Student: The target is a Eubacteriales protein containing a resolvase/invertase-type recombinase catalytic domain, and the binder is a nanobody.

Target sequence: MDEQKRLRAWVYARIPGDYDGTMNSYKVCSMQALHDGCDIVGGSIDERGGWLLRPGYRDMMQQIKGGKVDRVYICRMRQISGKERHLYSFFKRLMQHGVQVTAMEYSLRDRVNMFRLARRVERYATRKRRQLPW

Starting nanobody: EVQLVESGGGLVQAGESLRLSCAASGSISKFFTVGWYRQPPGKQREGVAAIFNNGVEIYAESVKGRFAISKANAKNTVYLQMNSLRPEDTAVYYCKVVLNLESYWGQGTQVTVSS

Structure prediction before any mutation:
Amino acid sequence: MDEQKRLRAWVYARIPGDYDGTMNSYKVCSMQALHDGCDIVGGSIDERGGWLLRPGYRDMMQQIKGGKVDRVYICRMRQISGKERHLYSFFKRLMQHGVQVTAMEYSLRDRVNMFRLARRVERYATRKRRQLPW
Amino acid sequence: EVQLVESGGGLVQAGESLRLSCAASGSISKFFTVGWYRQPPGKQREGVAAIFNNGVEIYAESVKGRFAISKANAKNTVYLQMNSLRPEDTAVYYCKVVLNLESYWGQGTQVTVSS
Repeated sequence: MDEQKRLRAWVYARIPGDYDGTMNSYKVCSMQALHDGCDIVGGSIDERGGWLLRPGYRDMMQQIKGGKVDRVYICRMRQISGKERHLYSFFKRLMQHGVQVTAMEYSLRDRVNMFRLARRVERYATRKRRQLPW
Repeated sequence: EVQLVESGGGLVQAGESLRLSCAASGSISKFFTVGWYRQPPGKQREGVAAIFNNGVEIYAESVKGRFAISKANAKNTVYLQMNSLRPEDTAVYYCKVVLNLESYWGQGTQVTVSS
């Protein structure tokens, strides 16, 4: 009897200027989603730098808004963005839709930045009665 | 709608090989992903292998080096070659495809590996 709903996973990768690295990130994240028993329902990549003109990210957010995704797999948080402002917006969107994110790696720099960001995210989650995205 | 029919399961001895086939009713080249999952006795369904439309192939760590996924687009068929089978590979194996963010599953085929 399978009474548990299988989590629907989206895989996202982005390393501007490094297509082979982007595809390796996609593979690593897909392997982890498979290992975790997720139903990998979608995925996308972006190849360009900057915050704008990210069709892969836009597709991911559109499906999250549509209730089609339960968990996002990424290799490193900077593949979403290196800027705290953009990461907070990403986490807020995930929390608004009950979506979690799993990152494969955190650098020491990522961990320091995430410490400050985590407090903001935790305050939002408490105030809005949302599950944390991690 | 996409219909999937698995075949090739059965009872084998440890160390032997089996090849599973999954025939799809639609054009397999249009699927985002095609893959195989399995449900061991008393356990949750787990992923085994997948091929994505970007050419990436992935495998569960427990089957890497022993199993190989492939597809024949002209035959709309996905294959899973299972070599060096072990008793822990015993499970119902399911074919799965994704089209337009919808997952479609086969009915499953039983694979039993005796020691």

Where do they meet?

Tutor: On a target helix carrying Tyr26, Ser30, Met31 and Leu34, and the stretch from Cys38 to Gly42, with Gln63 and Lys68 nearby. All structures and binding changes here are computational predictions, not laboratory observations. Numbering is sequential along each chain, without an antibody scheme. Each mutant is made from, and compared with, the best design so far, the incumbent.

Student: What does E102W do in CDR3?

Tutor: It scores below the incumbent. Glu102 forms a salt bridge with the target's Lys68, which a bulky, neutral tryptophan cannot make. That may be the cost, though the mutant has no reliable pose to inspect.

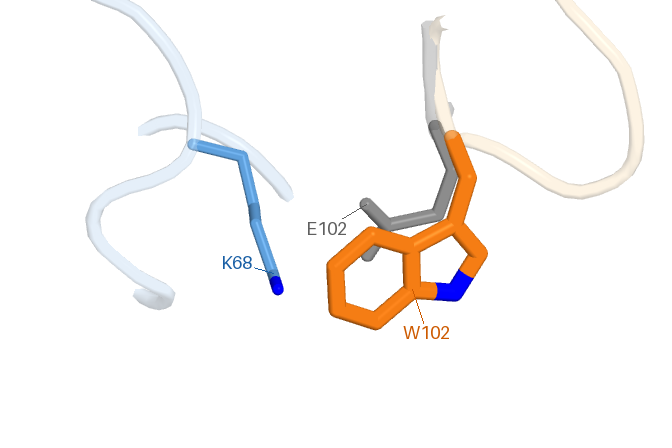
E102W laid onto the earlier pose near target Lys68, with the old side chain gray, the new one orange and target residues blue. Only one of the repeated predictions is pictured each time, with dashes for its possible hydrogen bonds; the text follows the consensus of the predictions, so the two can differ.

Student: And F31A in CDR1 with F52N in CDR2?

Tutor: This pair scores below the starting design. Phe31 has no consistent partner, whereas Phe52 rests against the target's Tyr26, Ser30 and Ile40. A small, polar asparagine probably covers that patch poorly, but the mutant's placement is uncertain and neither mutation is tested alone.

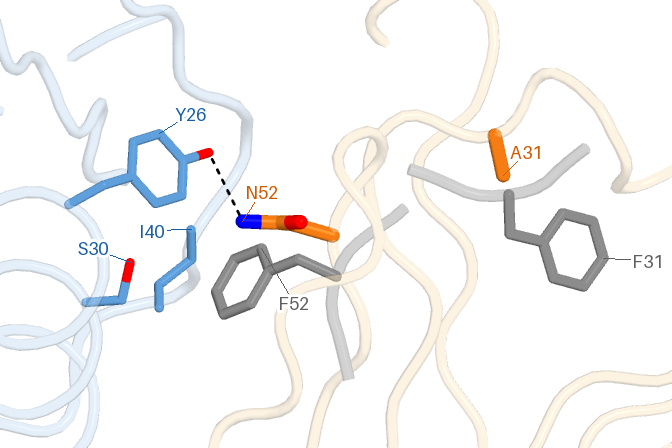
F52N and F31A, with target Tyr26, Ser30 and Ile40.

Student: How about N54L in CDR2?

Tutor: Leucine scores below asparagine here. Asn54 lies against the target's Met23, which might seem a good partner for a hydrophobic side chain. No dependable pose emerges for the mutant, and the old contact does not explain the result.

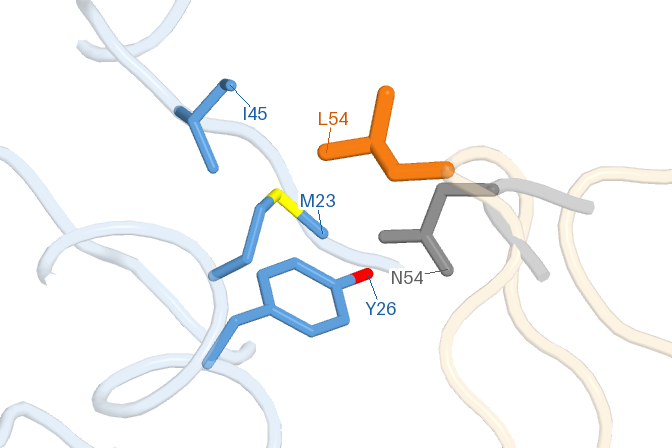
N54L, with target Met23, Tyr26 and Ile45.

Student: What happens with L101P in CDR3?

Tutor: The mutant scores below the incumbent. Leu101 sits against the target's Trp10 and Gln63. Proline restricts the backbone and may distort the loop, although its own contacts cannot be assigned.

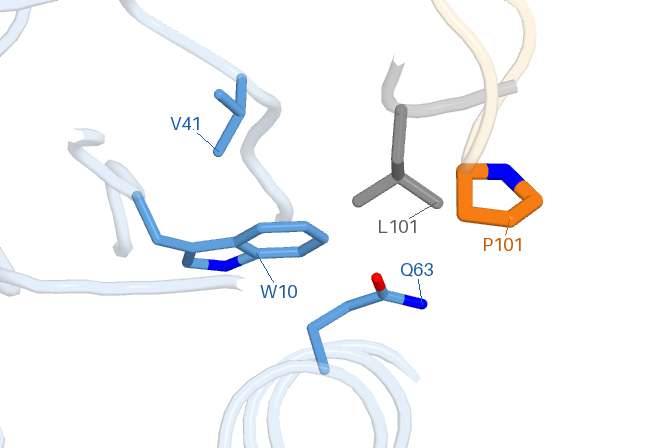
L101P, with target Trp10, Val41 and Gln63.

Student: And L101Y?

Tutor: It scores far above the starting design and becomes the incumbent. Tyr101 keeps the packing against the target's Trp10 and Gln63 and adds a hydrogen bond to its Asp59. An aromatic ring tipped with a hydroxyl plausibly suits this mix of aromatic and polar neighbours.

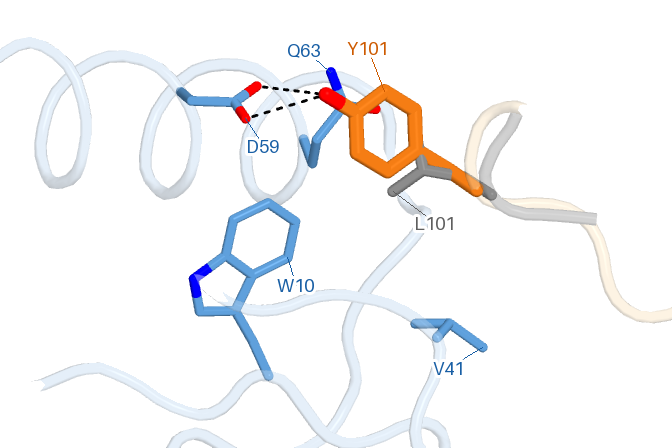
L101Y, with target Trp10, Val41, Asp59 and Gln63.

Student: What about F32Q in CDR1 with Y59L in CDR2?

Tutor: They score about level with the incumbent and are not kept. Phe32 covers the target's Val41, Gly42 and Gly43, while Gln32 finds no lasting partner. The binder's Tyr59 grazes target Met31 and Leu34, and Leu59 only Met31. Elsewhere, Asn54 gains packing against target Tyr26, and Tyr101 loses its hydrogen bond. Either these changes offset one another or the lost contacts matter little.

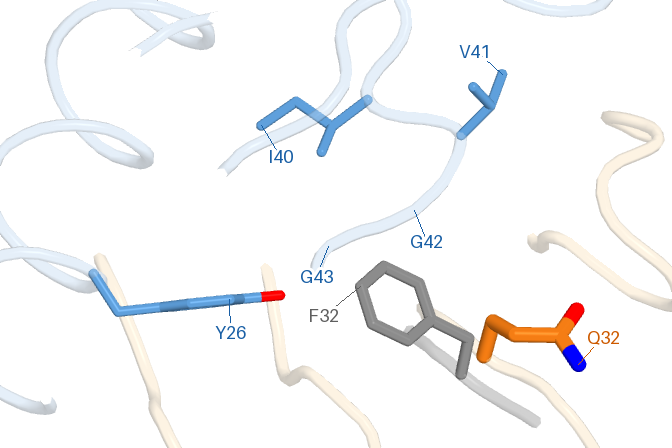
F32Q, with target Tyr26, Ile40, Val41, Gly42 and Gly43.

Student: How does F52I fare?

Tutor: It scores far below the incumbent. The ring that meets the target's Tyr26, Ser30 and Ile40 is gone, and the mutant cannot be placed with confidence. Isoleucine is hydrophobic too, so this patch appears to need the size or flat shape of phenylalanine.

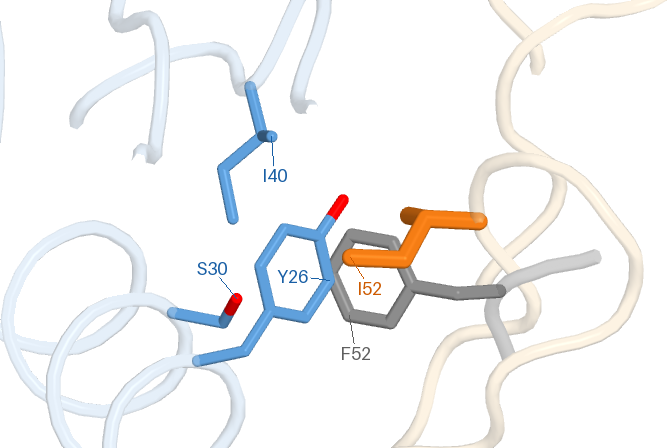
F52I, with target Tyr26, Ser30 and Ile40.

Student: And I58K in CDR2?

Tutor: Lysine scores far below isoleucine. Ile58 nestles against Ser30, Met31 and Leu34 on the target helix. Burying a charge on that largely nonpolar surface is probably costly, though there is no trustworthy pose to confirm it.

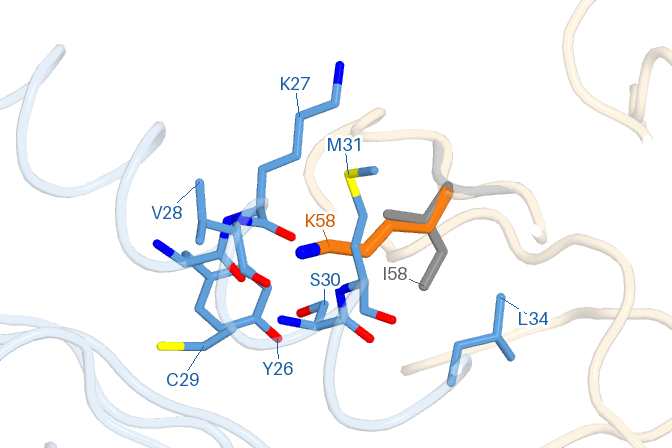
I58K laid onto the earlier pose, with target residues including Ser30, Met31 and Leu34.

Student: What do F32H and T33V do together in CDR1?

Tutor: They score above the incumbent, and both are carried forward with Tyr101. His32 only brushes the target's Val41, giving up the broader packing of Phe32. Thr33 lightly touches target Ile40, and Val33 extends that light contact to Val41 and Gly42. The binder's Asn54 also loses its packing against target Met23. Swapping threonine's hydroxyl for a methyl may suit this nonpolar stretch, but the contacts give no clear explanation and neither mutation can take sole credit.

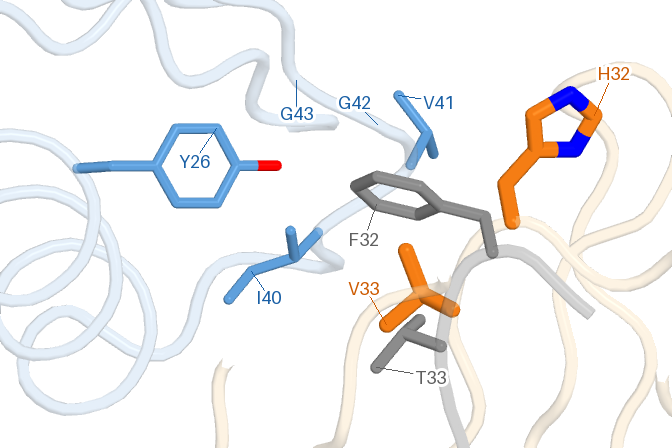
F32H and T33V, with target Tyr26, Ile40, Val41, Gly42 and Gly43.

Student: What about V98Q with E102D in CDR3?

Tutor: That mutant scores far below the incumbent. Val98 makes a hydrophobic contact with the target's Val41, and Glu102 pairs with its Lys68. Glutamine brings a polar group to the first spot, while aspartate keeps the charge at the second but shortens the reach. Either could hurt, and the new contacts remain unresolved.

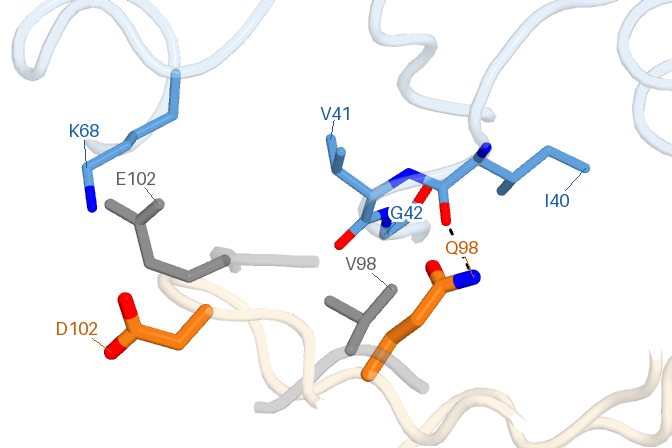
V98Q and E102D, with target Ile40, Val41, Gly42 and Lys68.

Student: And F52A with Y101L?

Tutor: The combination scores far below the incumbent. Alanine removes the ring facing the target's Tyr26, Ser30 and Ile40. Leucine replaces a tyrosine that now lies against target Trp10, Gln63 and Lys68. No convincing pose emerges, and the earlier single mutants suggest that both mutations could contribute.

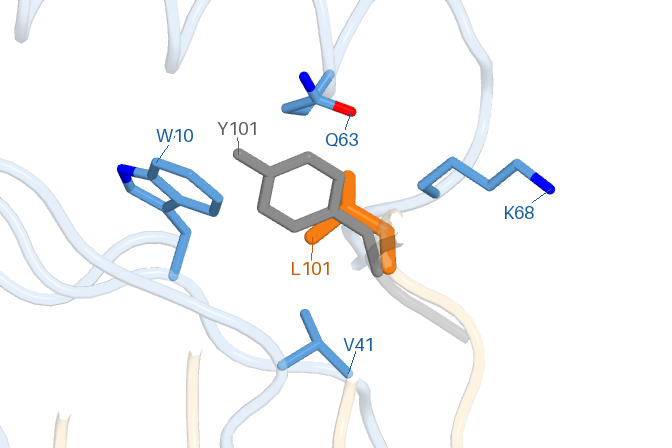
Y101L, with target Trp10, Val41, Gln63 and Lys68.

Student: What if Y101L comes with V33L instead?

Tutor: It also scores far below the incumbent. Leu101 retains the target's Gln63 and Lys68 but loses Trp10, and framework Arg45 stops packing against target Arg6. Meanwhile, Leu33 presses more firmly than valine on target Ile40, and His32 gains packing against target Gly42 and Gly43, plus a hydrogen bond to the Gly43 backbone. Those added contacts do not rescue the design. Leucine's earlier showing against tyrosine makes Y101L a likely contributor, though V33L may share the blame.

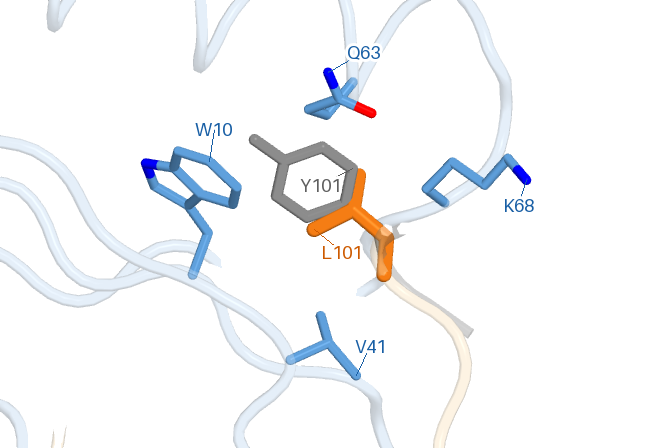
Y101L in the mutant carrying V33L, with target Trp10, Val41, Gln63 and Lys68.

Student: How do Y59V and Y101G fare?

Tutor: This mutant scores above the incumbent and replaces it. Val59 skims the target's Met31 and Leu34, much as Tyr59 does. Gly101 gives up tyrosine's packing, leaving faint contact with target Val41, Gln63 and Lys68. Elsewhere, framework Tyr37 gains a hydrogen bond to the backbone of target Ile40, and Asn54 settles against target Tyr26. Perhaps tyrosine repays its bulk through contacts and glycine lets the binder settle differently, while leucine and proline do neither as well. That is an inference, and Y59V could also be responsible.

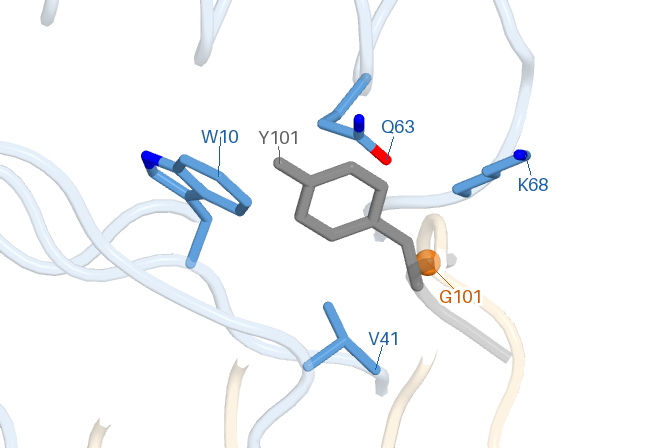
Y101G, with target Trp10, Val41, Gln63 and Lys68.

Student: What about I58H with V98I?

Tutor: Together they score far below the incumbent. The nanobody adopts a different pose. Position 58 leaves the target's Ser30, Met31 and Leu34, with histidine meeting its Tyr19, Ile45 and Glu47 and hydrogen bonding to that glutamate. Position 98 leaves target Val41, with isoleucine just grazing Met23, Tyr26 and Lys27. A more polar residue at 58 or extra bulk at 98 may fit the original site poorly.

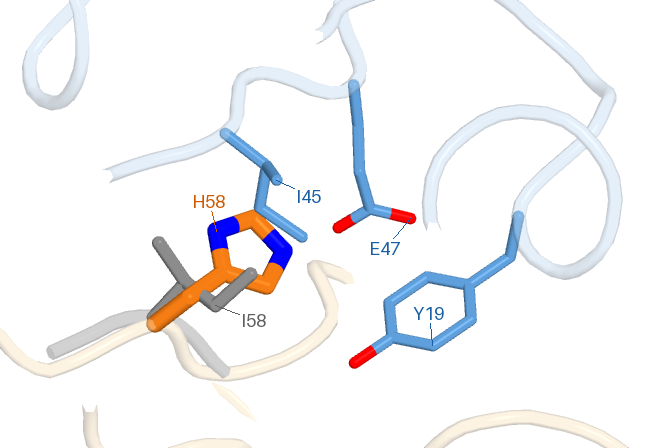
I58H, with the old binder laid onto the new pose beside target Tyr19, Ile45 and Glu47.

Student: And F52I with N100D in CDR3?

Tutor: The result scores far below the incumbent. Ile52 keeps the target's Tyr26 and Ile40 but trades Ser30 for Gly42. Asn100 makes a backbone hydrogen bond to target Lys68, whereas Asp100 hardly reaches that lysine despite its opposite charge. F52I is already damaging alone in an earlier design, so the effect of N100D is unclear.

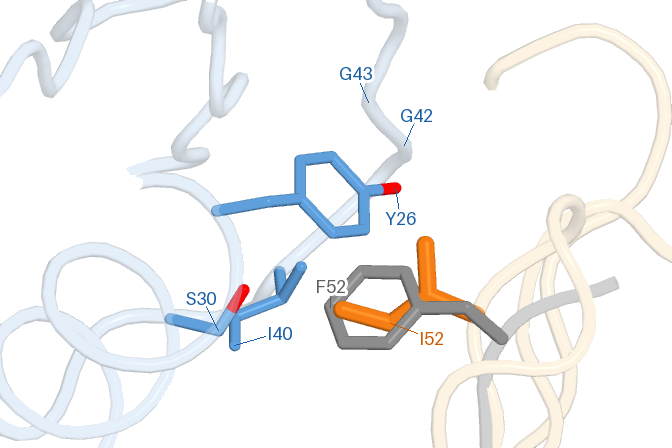
F52I, with target Tyr26, Ser30, Ile40, Gly42 and Gly43.

Student: Which design comes out best overall?

Tutor: The one carrying F32H, T33V, Y59V and L101G, which scores far above the start and has a confidently predicted interface.

Its sequence: EVQLVESGGGLVQAGESLRLSCAASGSISKFHVVGWYRQPPGKQREGVAAIFNNGVEIVAESVKGRFAISKANAKNTVYLQMNSLRPEDTAVYYCKVVLNGESYWGQGTQVTVSS

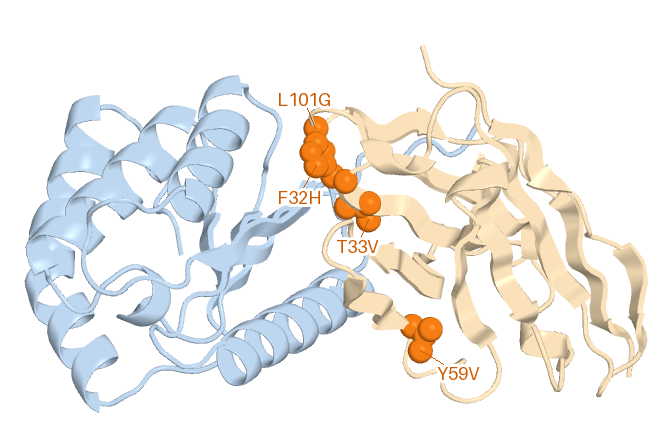
The whole final complex, with the target pale blue, the binder pale orange and the side chains that differ from the start as orange spheres.

Student: So what does this target want from a binder?

Tutor: The predictions favor a hydrophobic core: aromatic Phe52 against the target's Tyr26, Ser30 and Ile40, aliphatic Ile58 against its Ser30, Met31 and Leu34, and compact Val98 against its Val41. Asn54 and Val56 add packing on the same target helix.

Around that core, they favor polar partners. The binder's Lys96 and Ser103 engage target Asp39, Tyr37 bonds to the backbone of target Cys38 and Ile40, and Gln44 and Arg45 reach target Gln4 and Arg6, although no mutant tests these. Near target Lys68, keeping Asn100 and Glu102 looks safest. Position 101 does well with tyrosine, or with glycine alongside Val59, and His32 with Val33 is favored as a pair.

The predictions argue against removing the ring at 52, lysine at 58, leucine at 54, proline or a return to leucine at 101, and tryptophan at 102. Replacing Val98 also looks risky, though that evidence comes only from paired mutations.